Designing a minibinder for PerR

A helix-borne phenylalanine offers its ring at this site on PerR, the bacterial peroxide-responsive repressor, alongside a stretch containing two prolines. Our binder has 74 residues and three helices. Every structure and binding outcome here is computed, not measured.

Target: MITDGKDQTNMQNITDELLNKGIKPSFIRVSVLNYLRSSFDHPTIDLIYNSLKPTIPTLSKTSVYNTVELLADFDLINVVTIDKNESRYDGNIEFHGHFKCEKCNKLYDFRLLNLVYGDLEGFSIKSKDVYFTGVCRKCLKVYL

Starting binder: GEYYYKNYDEQLEKIDASQDAFELKLMIEYYPDYIEEEKKKLEENGDDEEILKLIKIAERFLKKALKIYKKQLQ

Structure prediction before any mutation:
Amino acid sequence: MITDGKDQTNMQNITDELLNKGIKPSFIRVSVLNYLRSSFDHPTIDLIYNSLKPTIPTLSKTSVYNTVELLADFDLINVVTIDKNESRYDGNIEFHGHFKCEKCNKLYDFRLLNLVYGDLEGFSIKSKDVYFTGVCRKCLKVYL
Amino acid sequence: GEYYYKNYDEQLEKIDASQDAFELKLMIEYYPDYIEEEKKKLEENGDDEEILKLIKIAERFLKKALKIYKKQLQ
Repeated sequence: MITDGKDQTNMQNITDELLNKGIKPSFIRVSVLNYLRSSFDHPTIDLIYNSLKPTIPTLSKTSVYNTVELLADFDLINVVTIDKNESRYDGNIEFHGHFKCEKCNKLYDFRLLNLVYGDLEGFSIKSKDVYFTGVCRKCLKVYL
Repeated sequence: GEYYYKNYDEQLEKIDASQDAFELKLMIEYYPDYIEEEKKKLEENGDDEEILKLIKIAERFLKKALKIYKKQLQ
């Protein structure tokens, strides 16, 4: 079992989030959302599947994929597409940015204190993604 | 991949009295439906060793979840 066992309302909170969005709570849906809300490593489909399979032996990769698509469609998770070859998933839905280090490939969350943009008068903005790439502090020390 | 844990004994042991009651209820709702769906596949398409293994594993997880949930109600 992957729940920390110390927060009995954690599964209730996840179930309530699903219900508030009009999504029928199921064991798979609750488990995937709970995992993503506890994860800080921006997992891929494979990582989600492999992390949950030991506690949900009937889990399939198709069920994971369909579940994350549903959750993303209802804004319960975010899709991080900074990696061209595969999507990563982020259970933190508060607006923030992602930084990818091009040397070590580590993905960092960072706070967005302000986002100023223009030229979108009359547009309807469905989503905003802020991606930075560069070299992280640890890798810059290796260069110096 | 294709490889499954052969007996899941360790995973079953982790389902104990500290388990979240909401999670137990979700498991108790999920596994009977899963088992019924997989049995229907066997009736329509014939025996499949992998499906039979998954049904048995699901039955074990359901039995364990019911046992622990019953204890929590007492």

Each trial mutates the baseline, meaning the best binder so far.

Carrying Y5R+F22W+E23A+F61H, the complex in trial 1 is predicted to be far less stable than the baseline. The original side chains touch target M11, Q12, F27, P54 and P57. The variant finds no reliable placement, and we cannot single out one mutation.

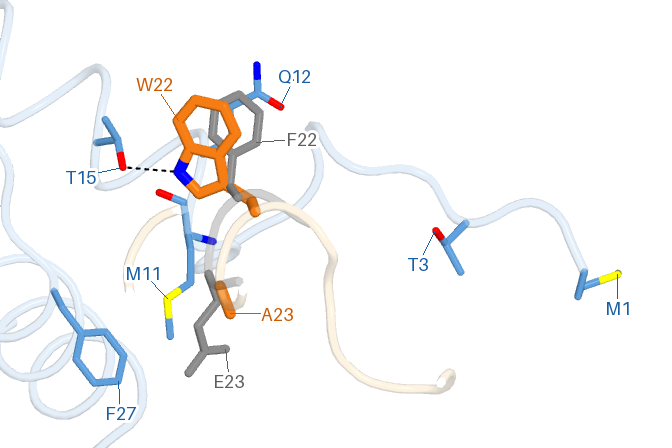
F22W and E23A near target M11, Q12 and F27, with old side chains gray, new ones orange and target residues blue. Only one of the repeated predictions is pictured each time, with dashes for its possible hydrogen bonds; only those that persist from model to model count as bonds in the text.

Trial 2, Q11E+Q19M+D20E+L54Q, is a predicted setback. Binder E11 keeps target P54, while the longer acid at loop position 20 moves from target M11 to Q8. Binder M19 and Q54 contribute little contact, so leaving the target methionine may be part of the cost.

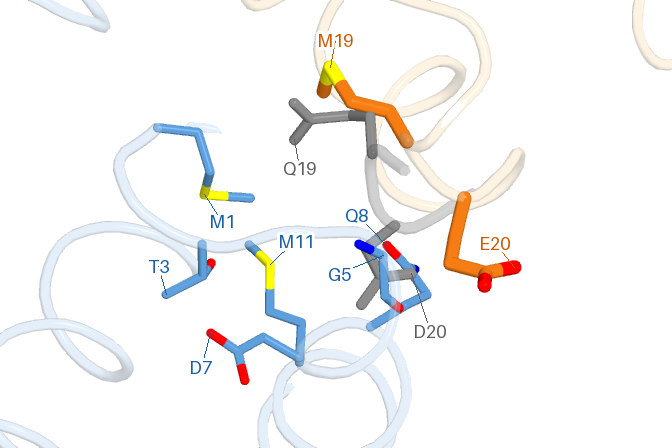
D20E and Q19M near target M1, Q8 and M11.

Trial 3 looks at D20E+Y34E+F61H, and the predicted call is greatly reduced binding. Binder Y34 and F61 originally cover target T58 and P57. The variant docks uncertainly, perhaps because smaller, more polar groups cover that loop poorly.

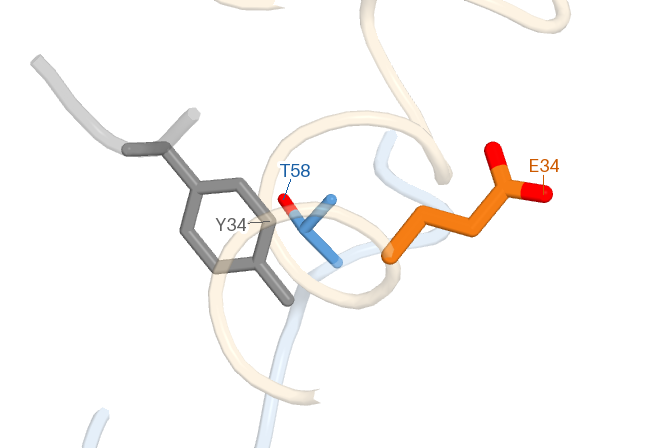
Y34E beside target T58, overlaid on the baseline pose.

As a variant of the baseline, Y4F+D20G+M27T+Y30L in trial 4 is a far weaker predicted binder. In the baseline's second helix, M27 and Y30 lie against target F27, and the tyrosine also touches target I28 and hydrogen-bonds to T58. Shortening both may explain why no clear pose remains.

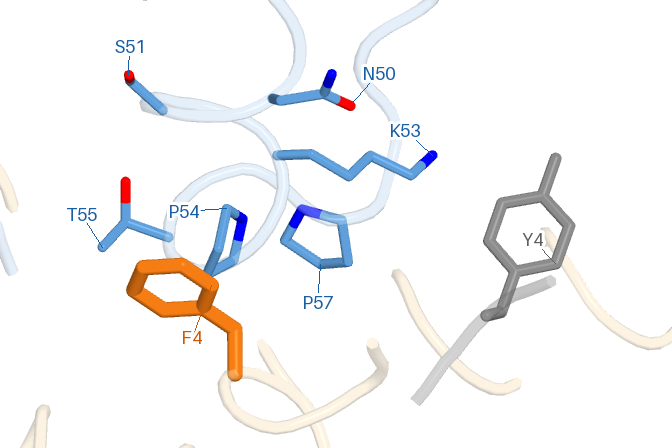
Y4F near target P54 and P57, overlaid on the baseline pose.

Trial 5, L26Q+Y31I, is worth a look because it is expected to impair binding severely. Binder L26 normally nestles against target S26, F27 and V30, and binder Y31 meets the same phenylalanine. A polar amide probably suits this greasy patch badly, though the variant has no trustworthy pose to inspect.

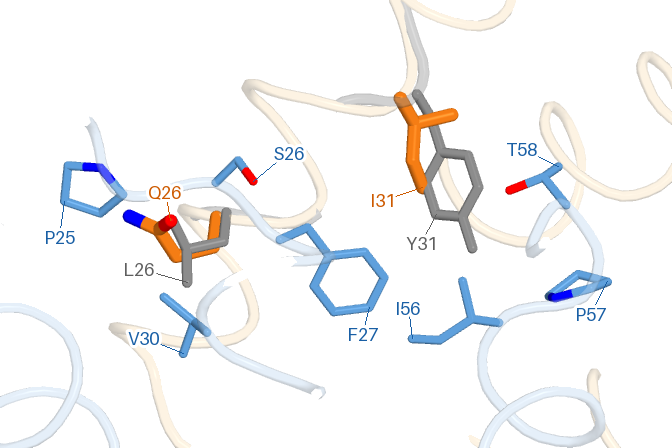
L26Q and Y31I near target F27, V30 and T58, overlaid on the baseline pose.

In trial 6, E23Q+F61W makes predicted binding weaker. Binder Q23 retains target M11 but loses F27, while the larger ring at binder position 61 adds target T55 to P57. That extra reach apparently brings no net benefit in this pairing.

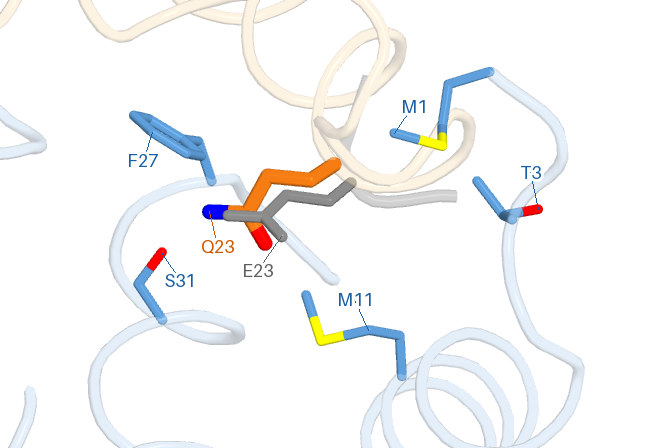
E23Q near target M11 and F27.

With G1S+K14M+Y30I, the modelled complex of trial 7 appears far less stable. Binder G1 and K14 have no lasting target contacts, so suspicion for the uncertain docking falls on Y30I. Isoleucine has neither a ring for target F27 and I28 nor a hydroxyl for T58.

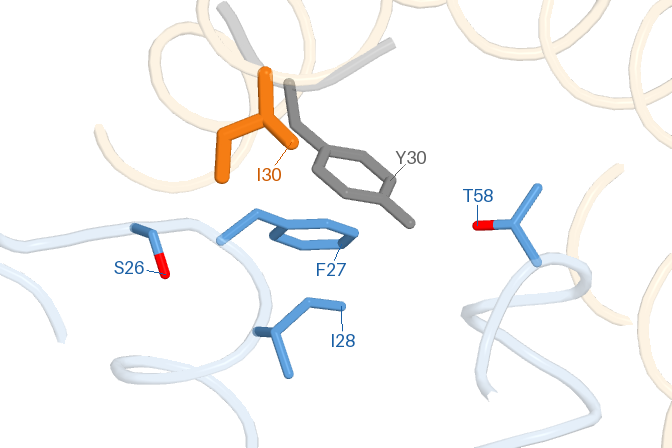
Y30I near target F27, I28 and T58, overlaid on the baseline pose.

For trial 8, D20E+Y34F, the prediction is a setback. Binder F34 still meets target T58 without its hydroxyl. However, binder E20 leaves target M11 and only grazes T9, and binder Y31 loses target F27, suggesting a looser fit.

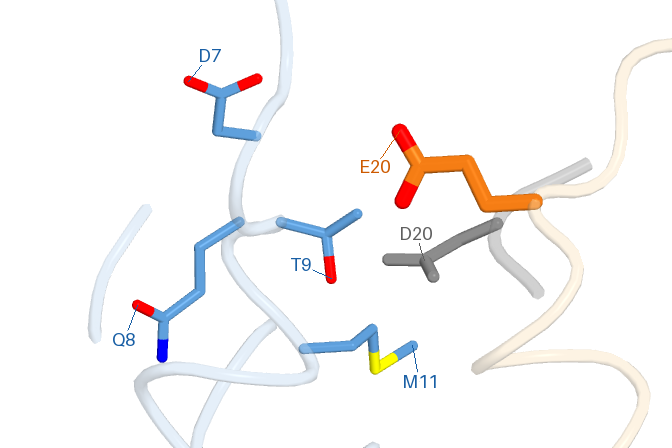
D20E near target T9 and M11.

Trial 9 examines Y5E+F22I+Y34F+L54F, and the computed call is reduced binding. Binder position 5 loses target P54, plausibly because glutamate cannot stack on proline as tyrosine can. Binder I22 and F34 keep target Q12 and T58 respectively, and binder F54 remains peripheral.

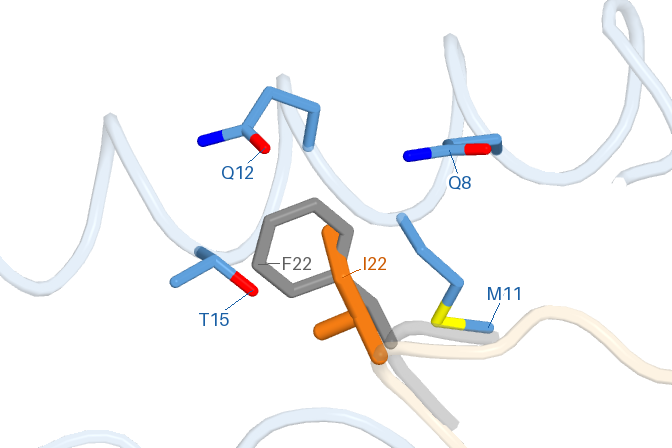
F22I near target M11, Q12 and T15.

The trial 10 variant, Q11L+D20Q+E23V, is a weaker binder in the prediction. The pose shifts: binder L11 trades target P54 for T55 and P57, and binder Q20 gains a backbone hydrogen bond with target Q8. Short binder V23 gives up target M11 and F27, and binder Y31 and I57 lose their packing too, which may outweigh the new bond.

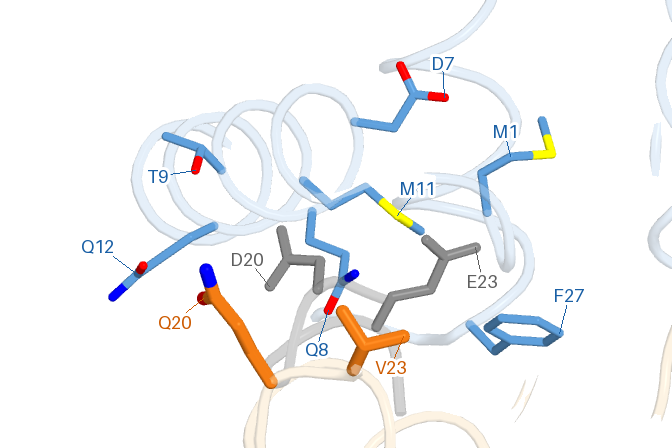
D20Q and E23V near target Q8, M11 and F27.

Y5V+K14W+Y30F, trial 11, deserves attention because it sharply impairs predicted binding. No dependable pose emerges. Binder F30 keeps a ring but lacks the hydroxyl for target T58, suggesting that this hydrogen bond matters. Removing binder Y5 from target P54, or adding the bulky tryptophan, could also contribute.

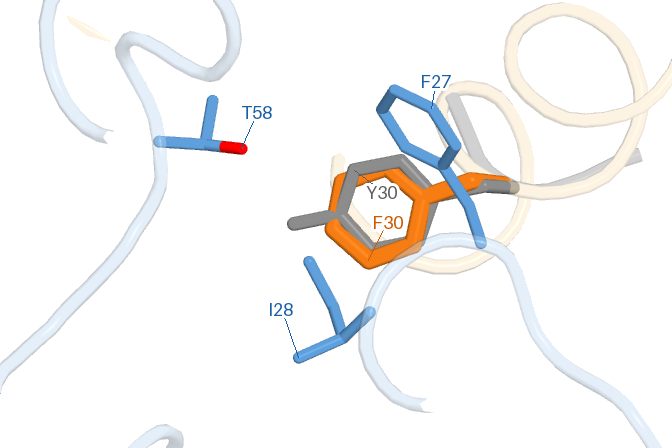
Y30F near target F27, I28 and T58, overlaid on the baseline pose.

In trial 12, A21P+L73Q makes predicted binding stronger. Neither binder position holds a target contact before or after, so contacts do not explain the gain. Proline may steady the start of the second helix. Both mutations enter the baseline.

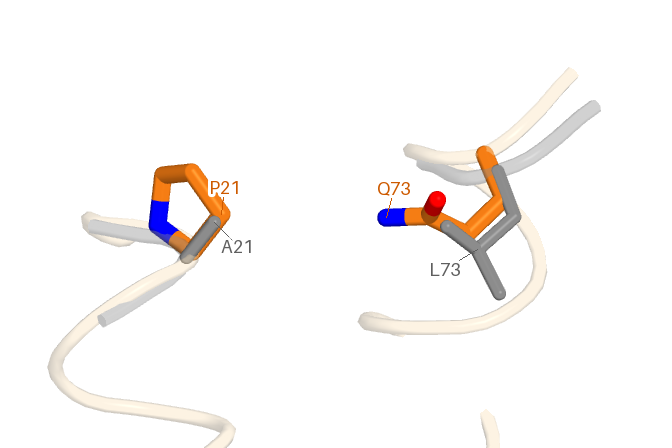
L73Q and A21P, with no target residue near enough to draw.

Carrying Y5L+Q11E+D20P, the computed complex in trial 13 looks less stable than the new baseline. There, binder D20 hydrogen-bonds to target T9 and touches T9 and M11. Proline exchanges these for packing against target Q8, possibly a poor trade. Binder E11 touches target P54 and T55, while binder position 5 stays disengaged.

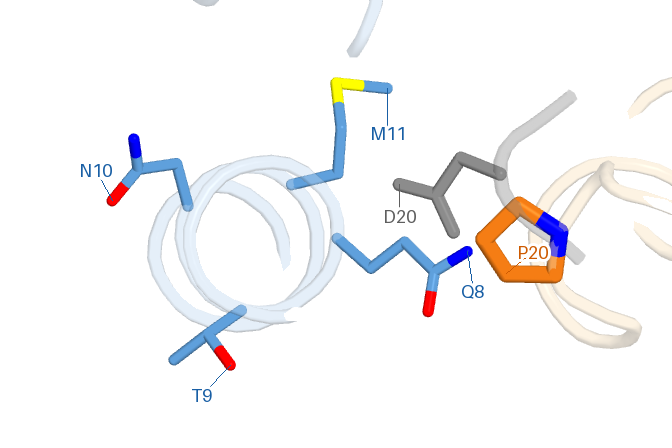
D20P near target Q8, T9 and M11.

Trial 14, Q19T+D20A+E23I+L54M, is a predicted improvement. Binder T19 reaches target I2, and binder A20 gives up target T9 and M11 for a backbone hydrogen bond with Q8. Binder S18 gains one with that glutamine too. Nonpolar binder I23 keeps target M11 and adds Q8, while flexible binder M54 settles against target P57 and T58, which leucine only brushed.

Elsewhere, binder L26 gains packing with target P25, and binder Y30 with target T58. A closer fit at both ends of the site seems responsible, though no mutation is isolated. All four carry forward.

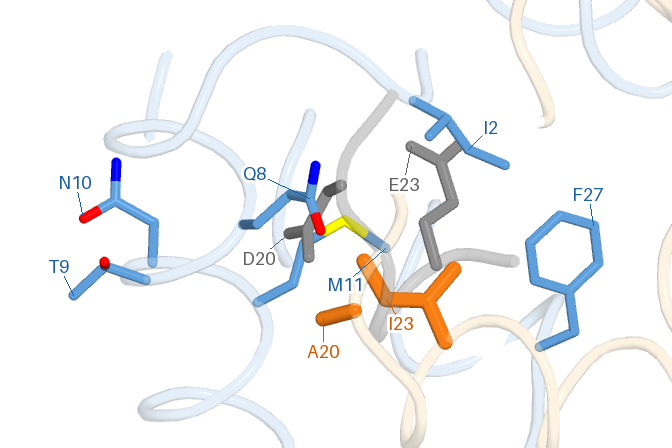
E23I and D20A near target I2, Q8 and M11.

Trial 15 looks at Q11E+D16N+P32G, and the predicted call is enhanced binding. Binder position 11 loses its hydrogen bond to the target P54 backbone, and binder N16 and G32 make no stable contact. The benefit may be indirect: binder K14 now meets target T3, binder Y30 reaches target I56, and binder E29 forms a salt bridge with target K24. All three mutations are kept, though Q11E also appears in two setbacks and earns no individual credit.

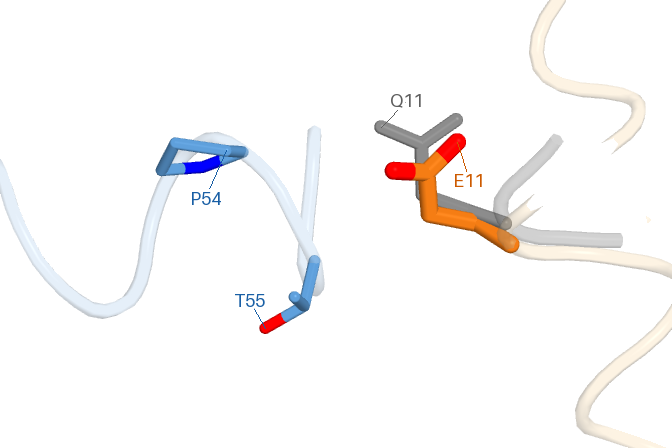
Q11E beside target P54 and T55.

Against this baseline, I23A+Y31S+F61R in trial 16 is a far weaker predicted binder. Beforehand, binder I23 rests on target I2 and Q8, and binder Y31 and F61 cover target T58 and P57. Two truncations and a new charge probably remove too much nonpolar surface, and the placement becomes unreliable.

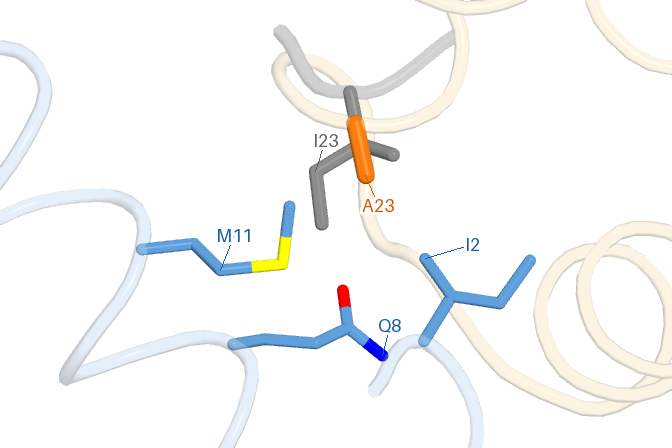
I23A near target I2, Q8 and M11, overlaid on the baseline pose.

Trial 17, Y31S+Y34S+M54W, merits a look because it is expected to impair binding greatly. All three original side chains press against target T58, and binder M54 also touches target P57. No convincing pose survives. The serines strip away two rings, and tryptophan may crowd the loop.

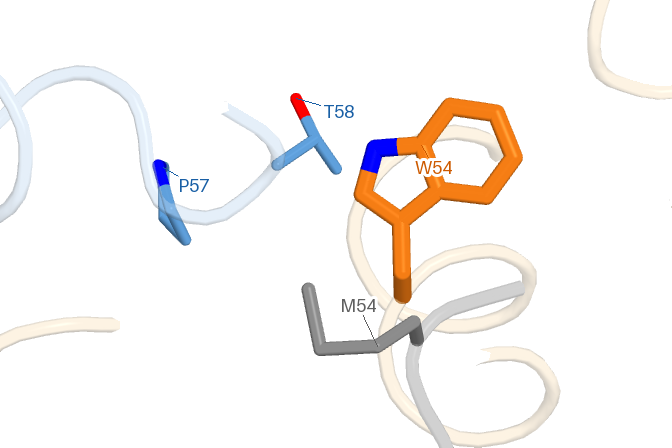
M54W near target P57 and T58, overlaid on the baseline pose.

The best design comes from trial 15 and is predicted to bind far better than the start, with a confidently modelled interface. It carries Q11E+D16N+Q19T+D20A+A21P+E23I+P32G+L54M+L73Q.

Final binder: GEYYYKNYDEELEKINASTAPFILKLMIEYYGDYIEEEKKKLEENGDDEEILKMIKIAERFLKKALKIYKKQQQ

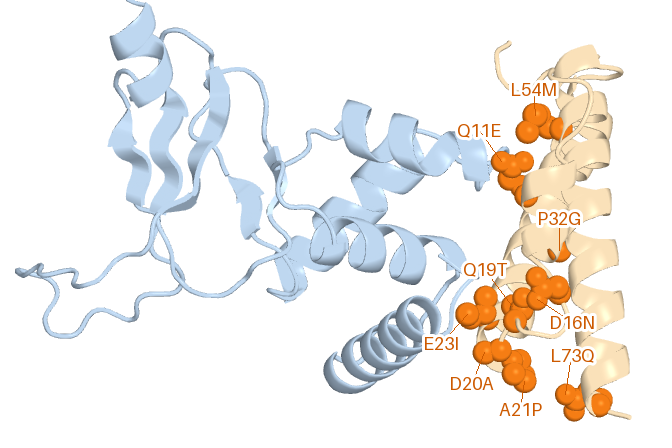
The final complex, with the target pale blue, the binder pale orange and side chains changed from the start as orange spheres.

The predictions favor nonpolar cover for target F27, supplied by binder L26, M27 and Y30. Tyrosine suits position 30 because it also hydrogen-bonds to target T58. Around target P57 and T58, they favor rings at binder positions 8, 31, 34 and 61, supported by M54 and I57. Near the target's N-terminus, the preferred binder offers hydrophobic F22 and I23, plus backbone hydrogen bonds from S18 and small A20 to target Q8. An acid at binder position 29 complements target K24.

The changes to avoid are replacing binder Y30, making binder L26 polar, and exchanging the rings around target P57 and T58 for small or charged groups. Each of these lessons is an inference from mutations made in combination.